The target is a CsbD-like domain-containing protein from Desulfuromonadales: MTNEELRARWHQLRGLAREFWGELTGDDVNFIGGQRELLVGKLEEKYGMSREEAEKQVEEFFNSVAGPEA

The starting antibody Fv, with heavy (HC) and light (LC) chains each numbered sequentially, is: VH: QVQLVQSGAEVKKPGSSVKVSCKASGYTFTNYNINWVRQAPGQGLEYLGIIRTKIDKTNYNEKFKGRVTITADKSTSTAYMELSSLRSEDTAVYYCAREPAIIELVDDPFDVWGQGTMVTVSS VL: DVVMTQSPLSLPVTLGQPASISCRSSQSLDDGGESGDFYWFQQRPGQSPRRLIYQASKRSSGVPDRFSGSGSGTDFTLKISRVEAEDVGVYYCMQTLENPPTFGQGTKLEIK

Predicted structure:
């Protein structure tokens, strides 16, 4: 998912993100606003994970919410 | 037809565990997450937790963390909720309910519910 | 946890008359100017809950247009323009903005 797609689809994705990462609050998802770097930063902050682990989880999230190949 | 069919009623003693099943049919199981909610007799609804069925990722209501375990079996399209160390206040109807797990699905959570499973905890 | 408070808890209504149920959240459910994490459910006697309204104001498929939802921030309302016998049951609001999702305590609608 491109950064532009993430920003465009954030209103659909933010609920799924909060279910995926239970520590994200409503304020966190508003702050993120569909910006990948802010999402990664919030995961580092809320979970104390490395940037590499946060980026890996972000990719797992996007893969999990992508529909099956047609 | 899309449906969630739950296991039958259970009577349990305090201190034991119960495992309720929720079998999905009529849709692709991994395209939806499964939530669990309970309702004590004559009372309101209380959220227990969720499993993301594609990857087996769970999040629990902190009130139940340590006592609740939610699992899924993709091969049978079945989710399970296990509640341990049962007490009388755990007497309730337990429901599963699905929600879309992928962005191509346009609906919102809790669109389809199971029929409920009565769990009675008594001496 | 976000507390959802419904009013009234008991609502006797004459058949064919309007009904109104309020739900107040302990914190704002606005998330970028929208209240998409607010829902209404109906539970008829002996049945599972059924989603009536999602995103505060959108009717679920198969829900009659006599049901309408409105509100934002902390104050939400479910209205039934003309109550029918099949509307008897308990109505619950729910928020999913903050974990865990939480429900109101329920409003029991009865025909007088």
């Amino acid at each position: 998912m491109t950064n532009e797609e993430l920003r465009a689809r954030w209103h659909q994705l933010r609920g799924l993100a909060r279910e995926f990462w239970g520590e994200l609050t409503g304020d966190d998802v508003n702050f993120i606003g569909g910006q990948r770097e802010l999402l990664v930063g919030k995961l580092e902050e809320k979970y104390g994970m490395s940037r590499e682990e946060a980026e890996k989880q972000v990719e797992e999230f996007f893969n999990s919410v992508a529909g099956p190949e047609a | 037809q899309v449906q969630l069919v739950q296991s039958g009623a259970e009577v349990k003693k305090p201190g034991s565990s119960v495992k309720v099943s929720c079998k999905a049919s009529g849709y692709t199981f991994t395209n939806y997450n499964i939530n669990w909610v309970r309702q004590a007799p004559g009372q309101g609804l209380e959220y227990l937790g969720i499993i993301r069925t594609k990857i087996d990722k769970t999040n629990y209501n902190e009130k139940f963390k340590g006592r609740v375990t939610i699992t899924a079996d993709k091969s049978t399209s079945t989710a399970y909720m296990e509640l341990s160390s049962l007490r009388s206040e755990d007497t309730a109807v337990y429901y599963c309910a699905r929600e879309p797990a992928i962005i191509e699905l346009v609906d919102d959570p809790f669109d389809v519910w199971g029929q409920g499973t009565m769990v009675t905890v008594s001496s | 946890d976000v507390v959802m408070t419904q009013s009234p808890l008991s609502l006797p209504v004459t058949l064919g008359q309007p009904a109104s149920i309020s739900c107040r959240s302990s914190q704002s459910l606005d998330d970028g100017g929208e209240s998409g994490d607010f829902y209404w459910f109906q539970q008829r006697p002996g049945q599972s809950p059924r989603r009536l309204i999602y995103q505060a104001s959108k009717r679920s498929s198969g829900v009659p247009d006599r049901f309408s939802g409105s509100g934002s921030g902390t104050d939400f309302t479910l209205k039934i323009s003309r109550v029918e016998a099949e509307d008897v049951g308990v109505y619950y609001c729910m928020q999913t903005l903050e974990n865990p999702p939480t429900f109101g305590q329920g409003t029991k609608l009865e025909i007088k």

All structures and outcomes here are computed by a structural model, so they are plausible predictions that no measurement has confirmed.

## Trial 1: LC G36->R

LC G36, in CDR-L1, makes no lasting contact with the target. With arginine here, the variant scores above the start and becomes the working design. The arginine only grazes target H11, while HC V106 now rests against target Q12, so the benefit may be partly indirect.

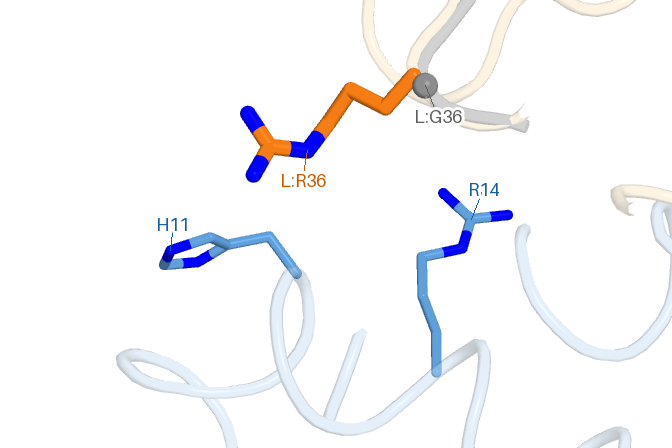
LC G36->R is shown with target H11 and R14, with the old side chain gray, the new one orange and target residues blue. Here and below, any dashes link polar atoms that lie close in one sampled model; the text goes by what most predictions agree on, which may be fewer bonds.

## Trial 2: HC N31->W

Tryptophan replaces a CDR-H1 asparagine that lightly brushes target P68. The variant scores level with the working design and is not kept. The indole does lie against P68, but covering this loop proline apparently adds little.

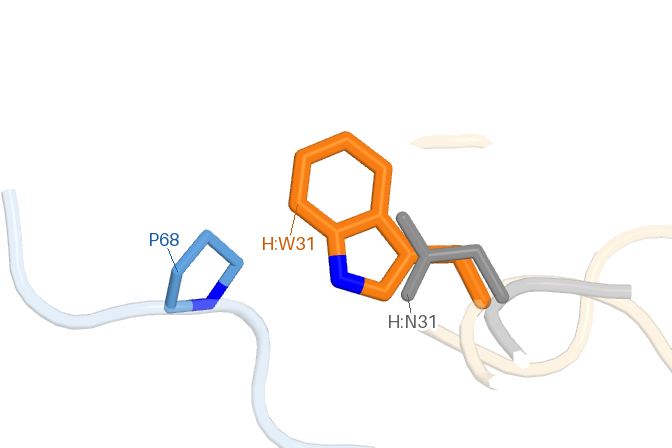
HC N31->W is shown beside target P68.

## Trial 3: HC A101->L

HC A101, in CDR-H3, sits just within reach of target L16, S64 and V65. Leucine scores far below the working design. The model cannot place this variant reliably, so its contacts are unknown, although a lack of room for the larger side chain is a plausible cause.

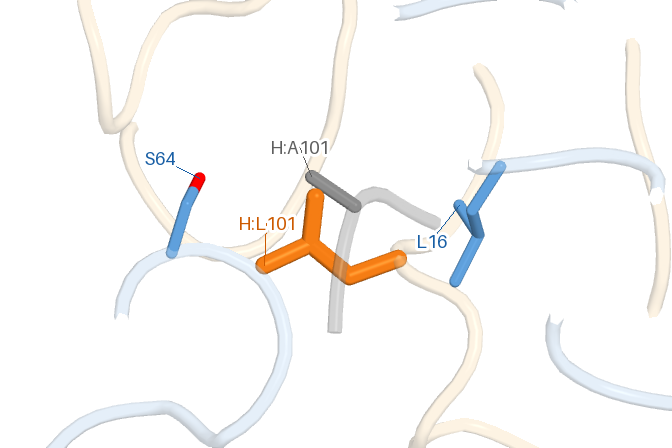
HC A101->L is laid onto the earlier design's pose, with target L16 and S64.

## Trial 4: LC D31->Y

In CDR-L1, LC D31 lies against target R14 and forms a salt bridge with it. Tyrosine scores about the same, and the aspartate stays. The ring meets target N30 instead, while LC D37 takes up a salt bridge to R14, which may compensate for the one removed.

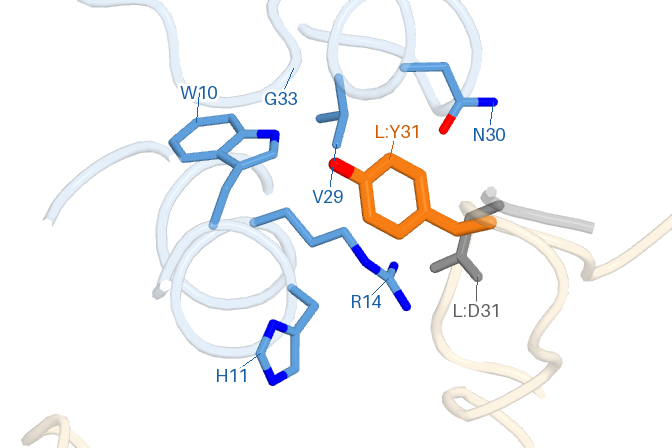
LC D31->Y appears among target W10, H11, R14, V29, N30 and G33.

## Trial 5: HC I55->R

HC I55, in CDR-H2, makes a hydrophobic contact with target F20. The arginine variant scores below the working design. It keeps the F20 contact and adds a salt bridge to target E60, and LC R36 settles against target H11. The new ion pair probably does not repay the loss of a branched, nonpolar partner for the phenyl ring.

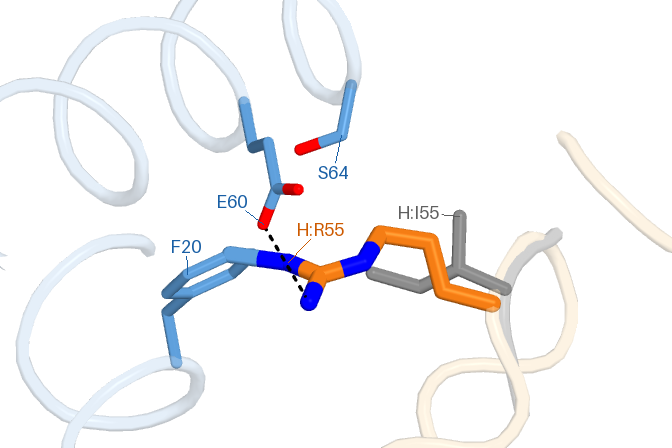
HC I55->R is drawn with target F20, E60 and S64.

## Trial 6: LC L97->W

LC L97, in CDR-L3, touches target G26 and hydrogen-bonds through its backbone to target R18. Tryptophan scores far above the working design and is carried forward. It covers target G26 and D27 and forms a backbone-to-backbone hydrogen bond with G26. Elsewhere, the LC D30 backbone bonds to target N30 and LC D37 pairs with target R14, although LC E98 loses its bond to the G26 backbone. A flat ring may suit the surface that a glycine leaves open, but the gain could also come from these neighboring adjustments.

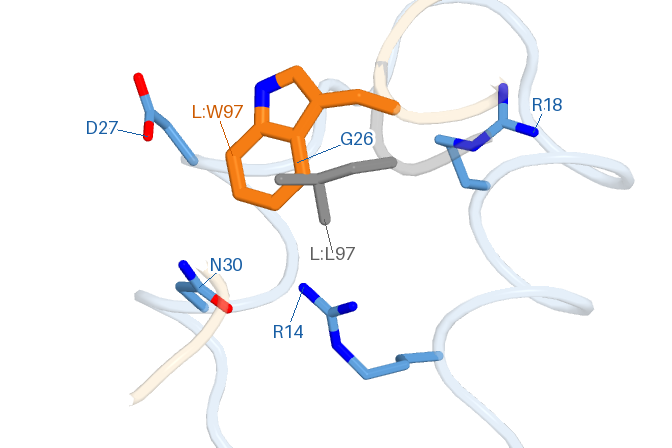
LC L97->W is shown with target R14, R18, G26, D27 and N30.

## Trial 7: HC I55->V/I102->T

HC I55 now contacts target F20 and E60, and HC I102, in CDR-H3, lies along target V65, A66 and G67. Together, the substitutions score far below the working design. Valine leaves F20 and E60 for target S64, while threonine keeps the same partners with a smaller, more polar side chain. Reduced hydrophobic contact is a likely cause, but the two effects cannot be separated.

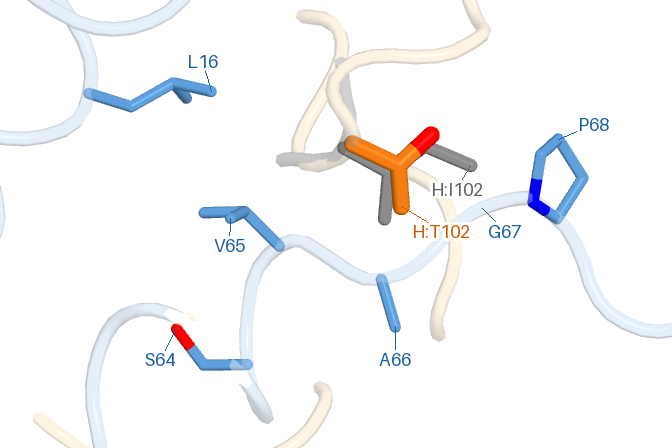
HC I102->T is shown with target L16, S64, V65, A66, G67 and P68.

## Trial 8: HC N59->G

HC N59, in CDR-H2, hydrogen-bonds to the backbone of target E19. Removing its side chain gives a variant that scores below the working design. Glycine holds no stable contact, so the lost bond, perhaps with added flexibility, probably accounts for the drop.

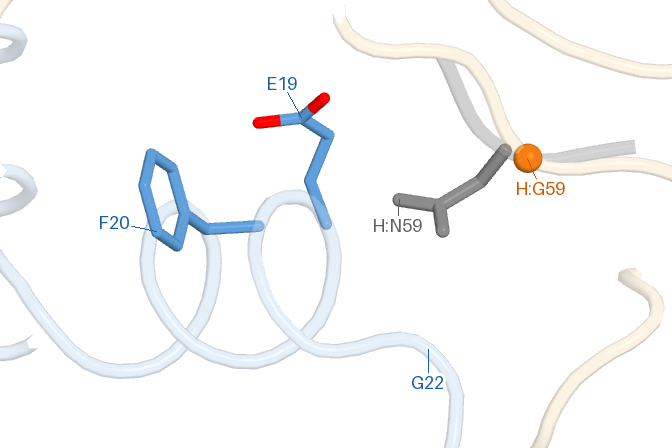
HC N59->G appears with target E19, F20 and G22.

## Trial 9: HC K54->H

Also in CDR-H2, HC K54 bonds to the backbone of target N63 and leans on target S64. Histidine scores on a par with lysine and is not adopted. It loses the bond and only skims S64, suggesting that these contacts contribute little.

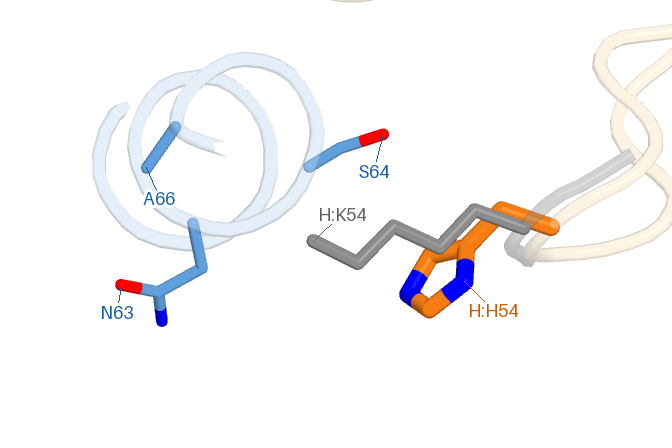
HC K54->H is drawn with target N63, S64 and A66.

## Trial 10: HC P100->V

HC P100, in CDR-H3, has only marginal contact with target L16. With valine, the design scores below the working design. The contact remains marginal and does not explain the result; proline may instead help hold the loop's shape.

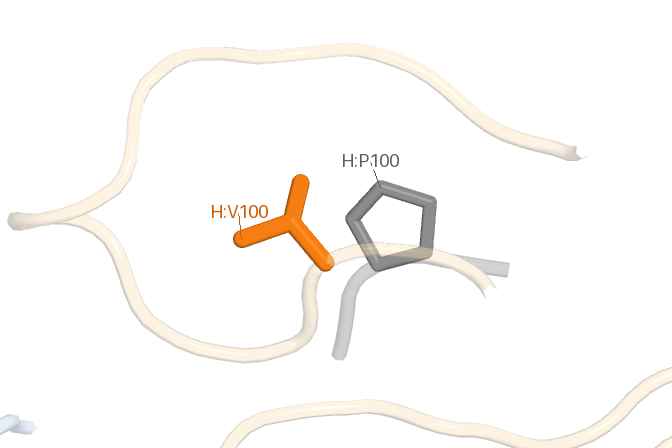
HC P100->V is shown with no target residue near enough to be drawn.

## Trial 11: LC W97->H

LC W97 covers target G26 and D27 and shares a backbone hydrogen bond with G26. Histidine scores below tryptophan. It still touches G26, but the hydrogen bonds revert to the leucine pattern, from its own backbone to target R18 and from LC E98 to the G26 backbone. LC D31 also loses its salt bridge with target R14. The smaller ring seems unable to sustain the arrangement that tryptophan supports in this design.

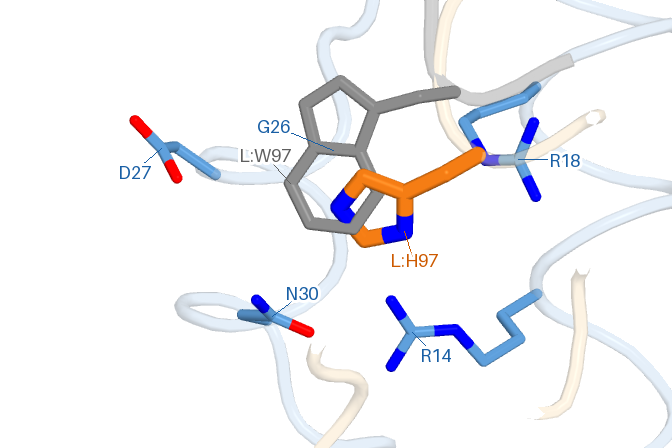
LC W97->H appears with target R14, R18, G26, D27 and N30.

## Trial 12: HC A101->T

Threonine replaces the CDR-H3 alanine that grazes target L16, S64 and V65. This variant scores far below the working design. The same light contacts persist and offer no explanation. Taken with the leucine result, this suggests that the loop needs a very small residue here.

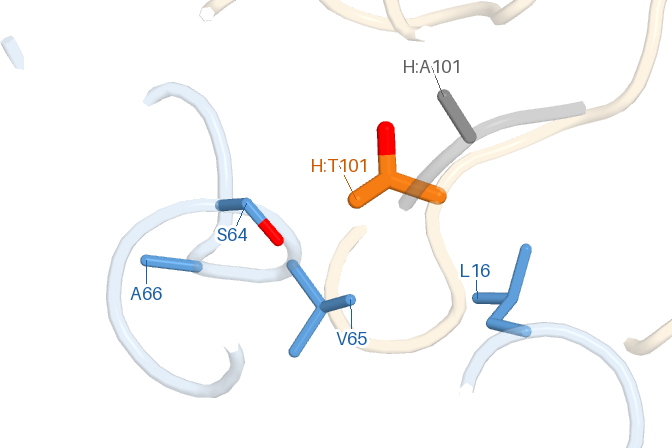
HC A101->T is shown with target L16, S64, V65 and A66.

## Trial 13: LC D30->E/N99->I

LC D30, in CDR-L1, bonds through its backbone to target N30. LC N99, in CDR-L3, bonds to the backbone of target R18 and G22 and rests on G22. The pair of substitutions scores far below the working design. Glutamate preserves the N30 bond, and LC D31 gains contact with that residue, whereas isoleucine stays on G22 without either hydrogen bond. Losing the asparagine amide is the likelier cause, although neither substitution is tested alone.

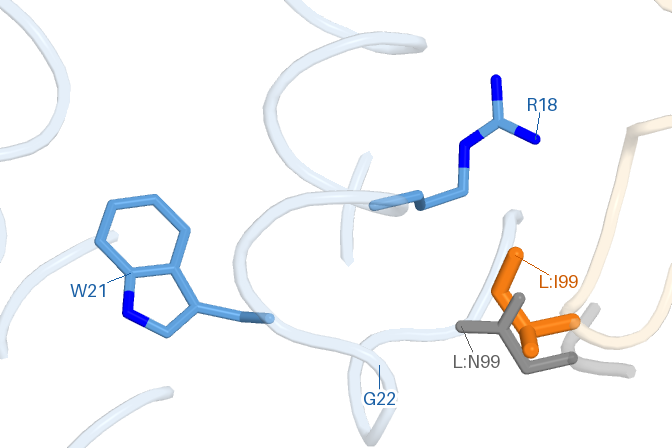
LC N99->I is drawn with target R18, W21 and G22.

## Trial 14: HC K57->R/E99->S

HC K57, in CDR-H2, lies against target F20 and bonds to its backbone, while HC E99, in CDR-H3, holds a negative charge close to target E19. The double variant scores above the working design and replaces it. Arginine retains both F20 interactions and adds a hydrogen bond to target Q57, and serine only brushes E19. HC N59 gains bonds to the backbone of target F20 and G22. LC W97 now meets target R14 but loses its backbone bond to target G26, and LC D30 loses its bond to target N30. Relief of charge repulsion, the added bonds or both may explain the gain.

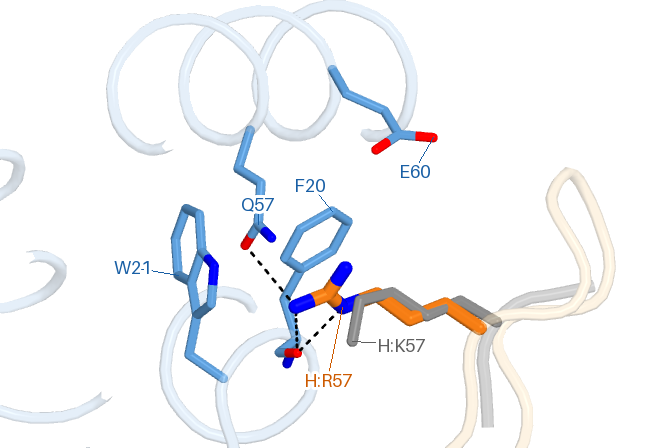
HC K57->R is shown with target F20, W21, Q57 and E60.

## Trial 15: LC W97->L

LC W97 now lies against target R14, G26 and N30, with its backbone bonded to target R18. The return to leucine scores about even with the working design, so tryptophan stays. Leucine keeps only the R18 bond, and LC D37 loses its salt bridge to R14. The earlier advantage of tryptophan thus appears to depend on context, perhaps on the bonds to G26 and N30 that disappear in trial 14.

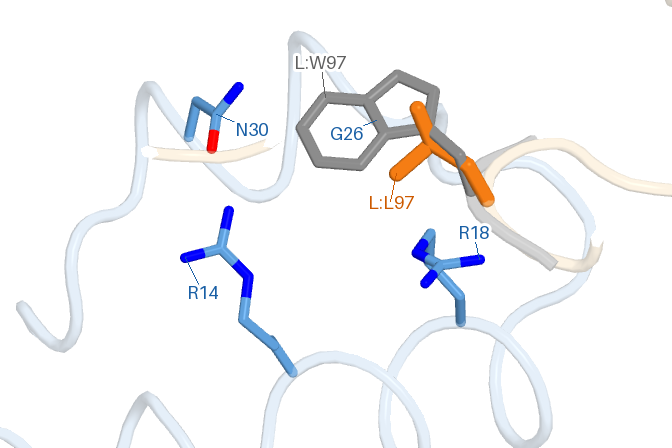
LC W97->L appears with target R14, R18, G26 and N30.

## The resulting design and the target's preferences

The best design carries HC K57->R/E99->S and LC G36->R/L97->W, and scores far above the start, with a confidently predicted interface. Its sequence is: VH: QVQLVQSGAEVKKPGSSVKVSCKASGYTFTNYNINWVRQAPGQGLEYLGIIRTKIDRTNYNEKFKGRVTITADKSTSTAYMELSSLRSEDTAVYYCARSPAIIELVDDPFDVWGQGTMVTVSS VL: DVVMTQSPLSLPVTLGQPASISCRSSQSLDDGGESRDFYWFQQRPGQSPRRLIYQASKRSSGVPDRFSGSGSGTDFTLKISRVEAEDVGVYYCMQTWENPPTFGQGTKLEIK

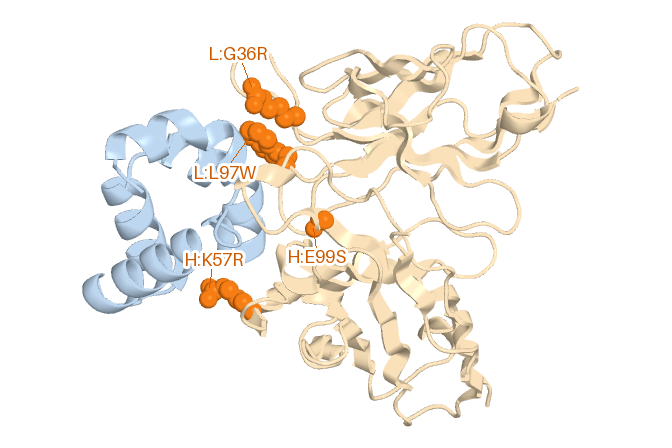
The whole complex is shown with the target pale blue, the binder pale orange and the side chains that differ from the start as orange spheres.

The predictions favor a binder that hydrogen-bonds to the target backbone from R18 to G22, using asparagines at HC 59 and LC 99. Nearby, they favor arginine at HC 57 combined with a small, neutral residue at HC 99, opposite target E19. Isoleucines suit HC 55, against target F20, and probably HC 102, against target V65. HC I103 and V106 extend this nonpolar contact in the model but are untested.

On the light chain, arginine is preferred to glycine at LC 36, and aspartates at LC 31 and 37 meet target R14, though the first is replaceable by tyrosine. Tryptophan is favored at LC 97, but leucine matches it once the heavy-chain substitutions are present. HC 31 and 54 tolerate the changes tried. The predictions argue against enlarging HC A101, replacing HC P100, putting a charge at HC 55, trimming HC I55 and I102 together, or removing the amides that hold the target's backbone.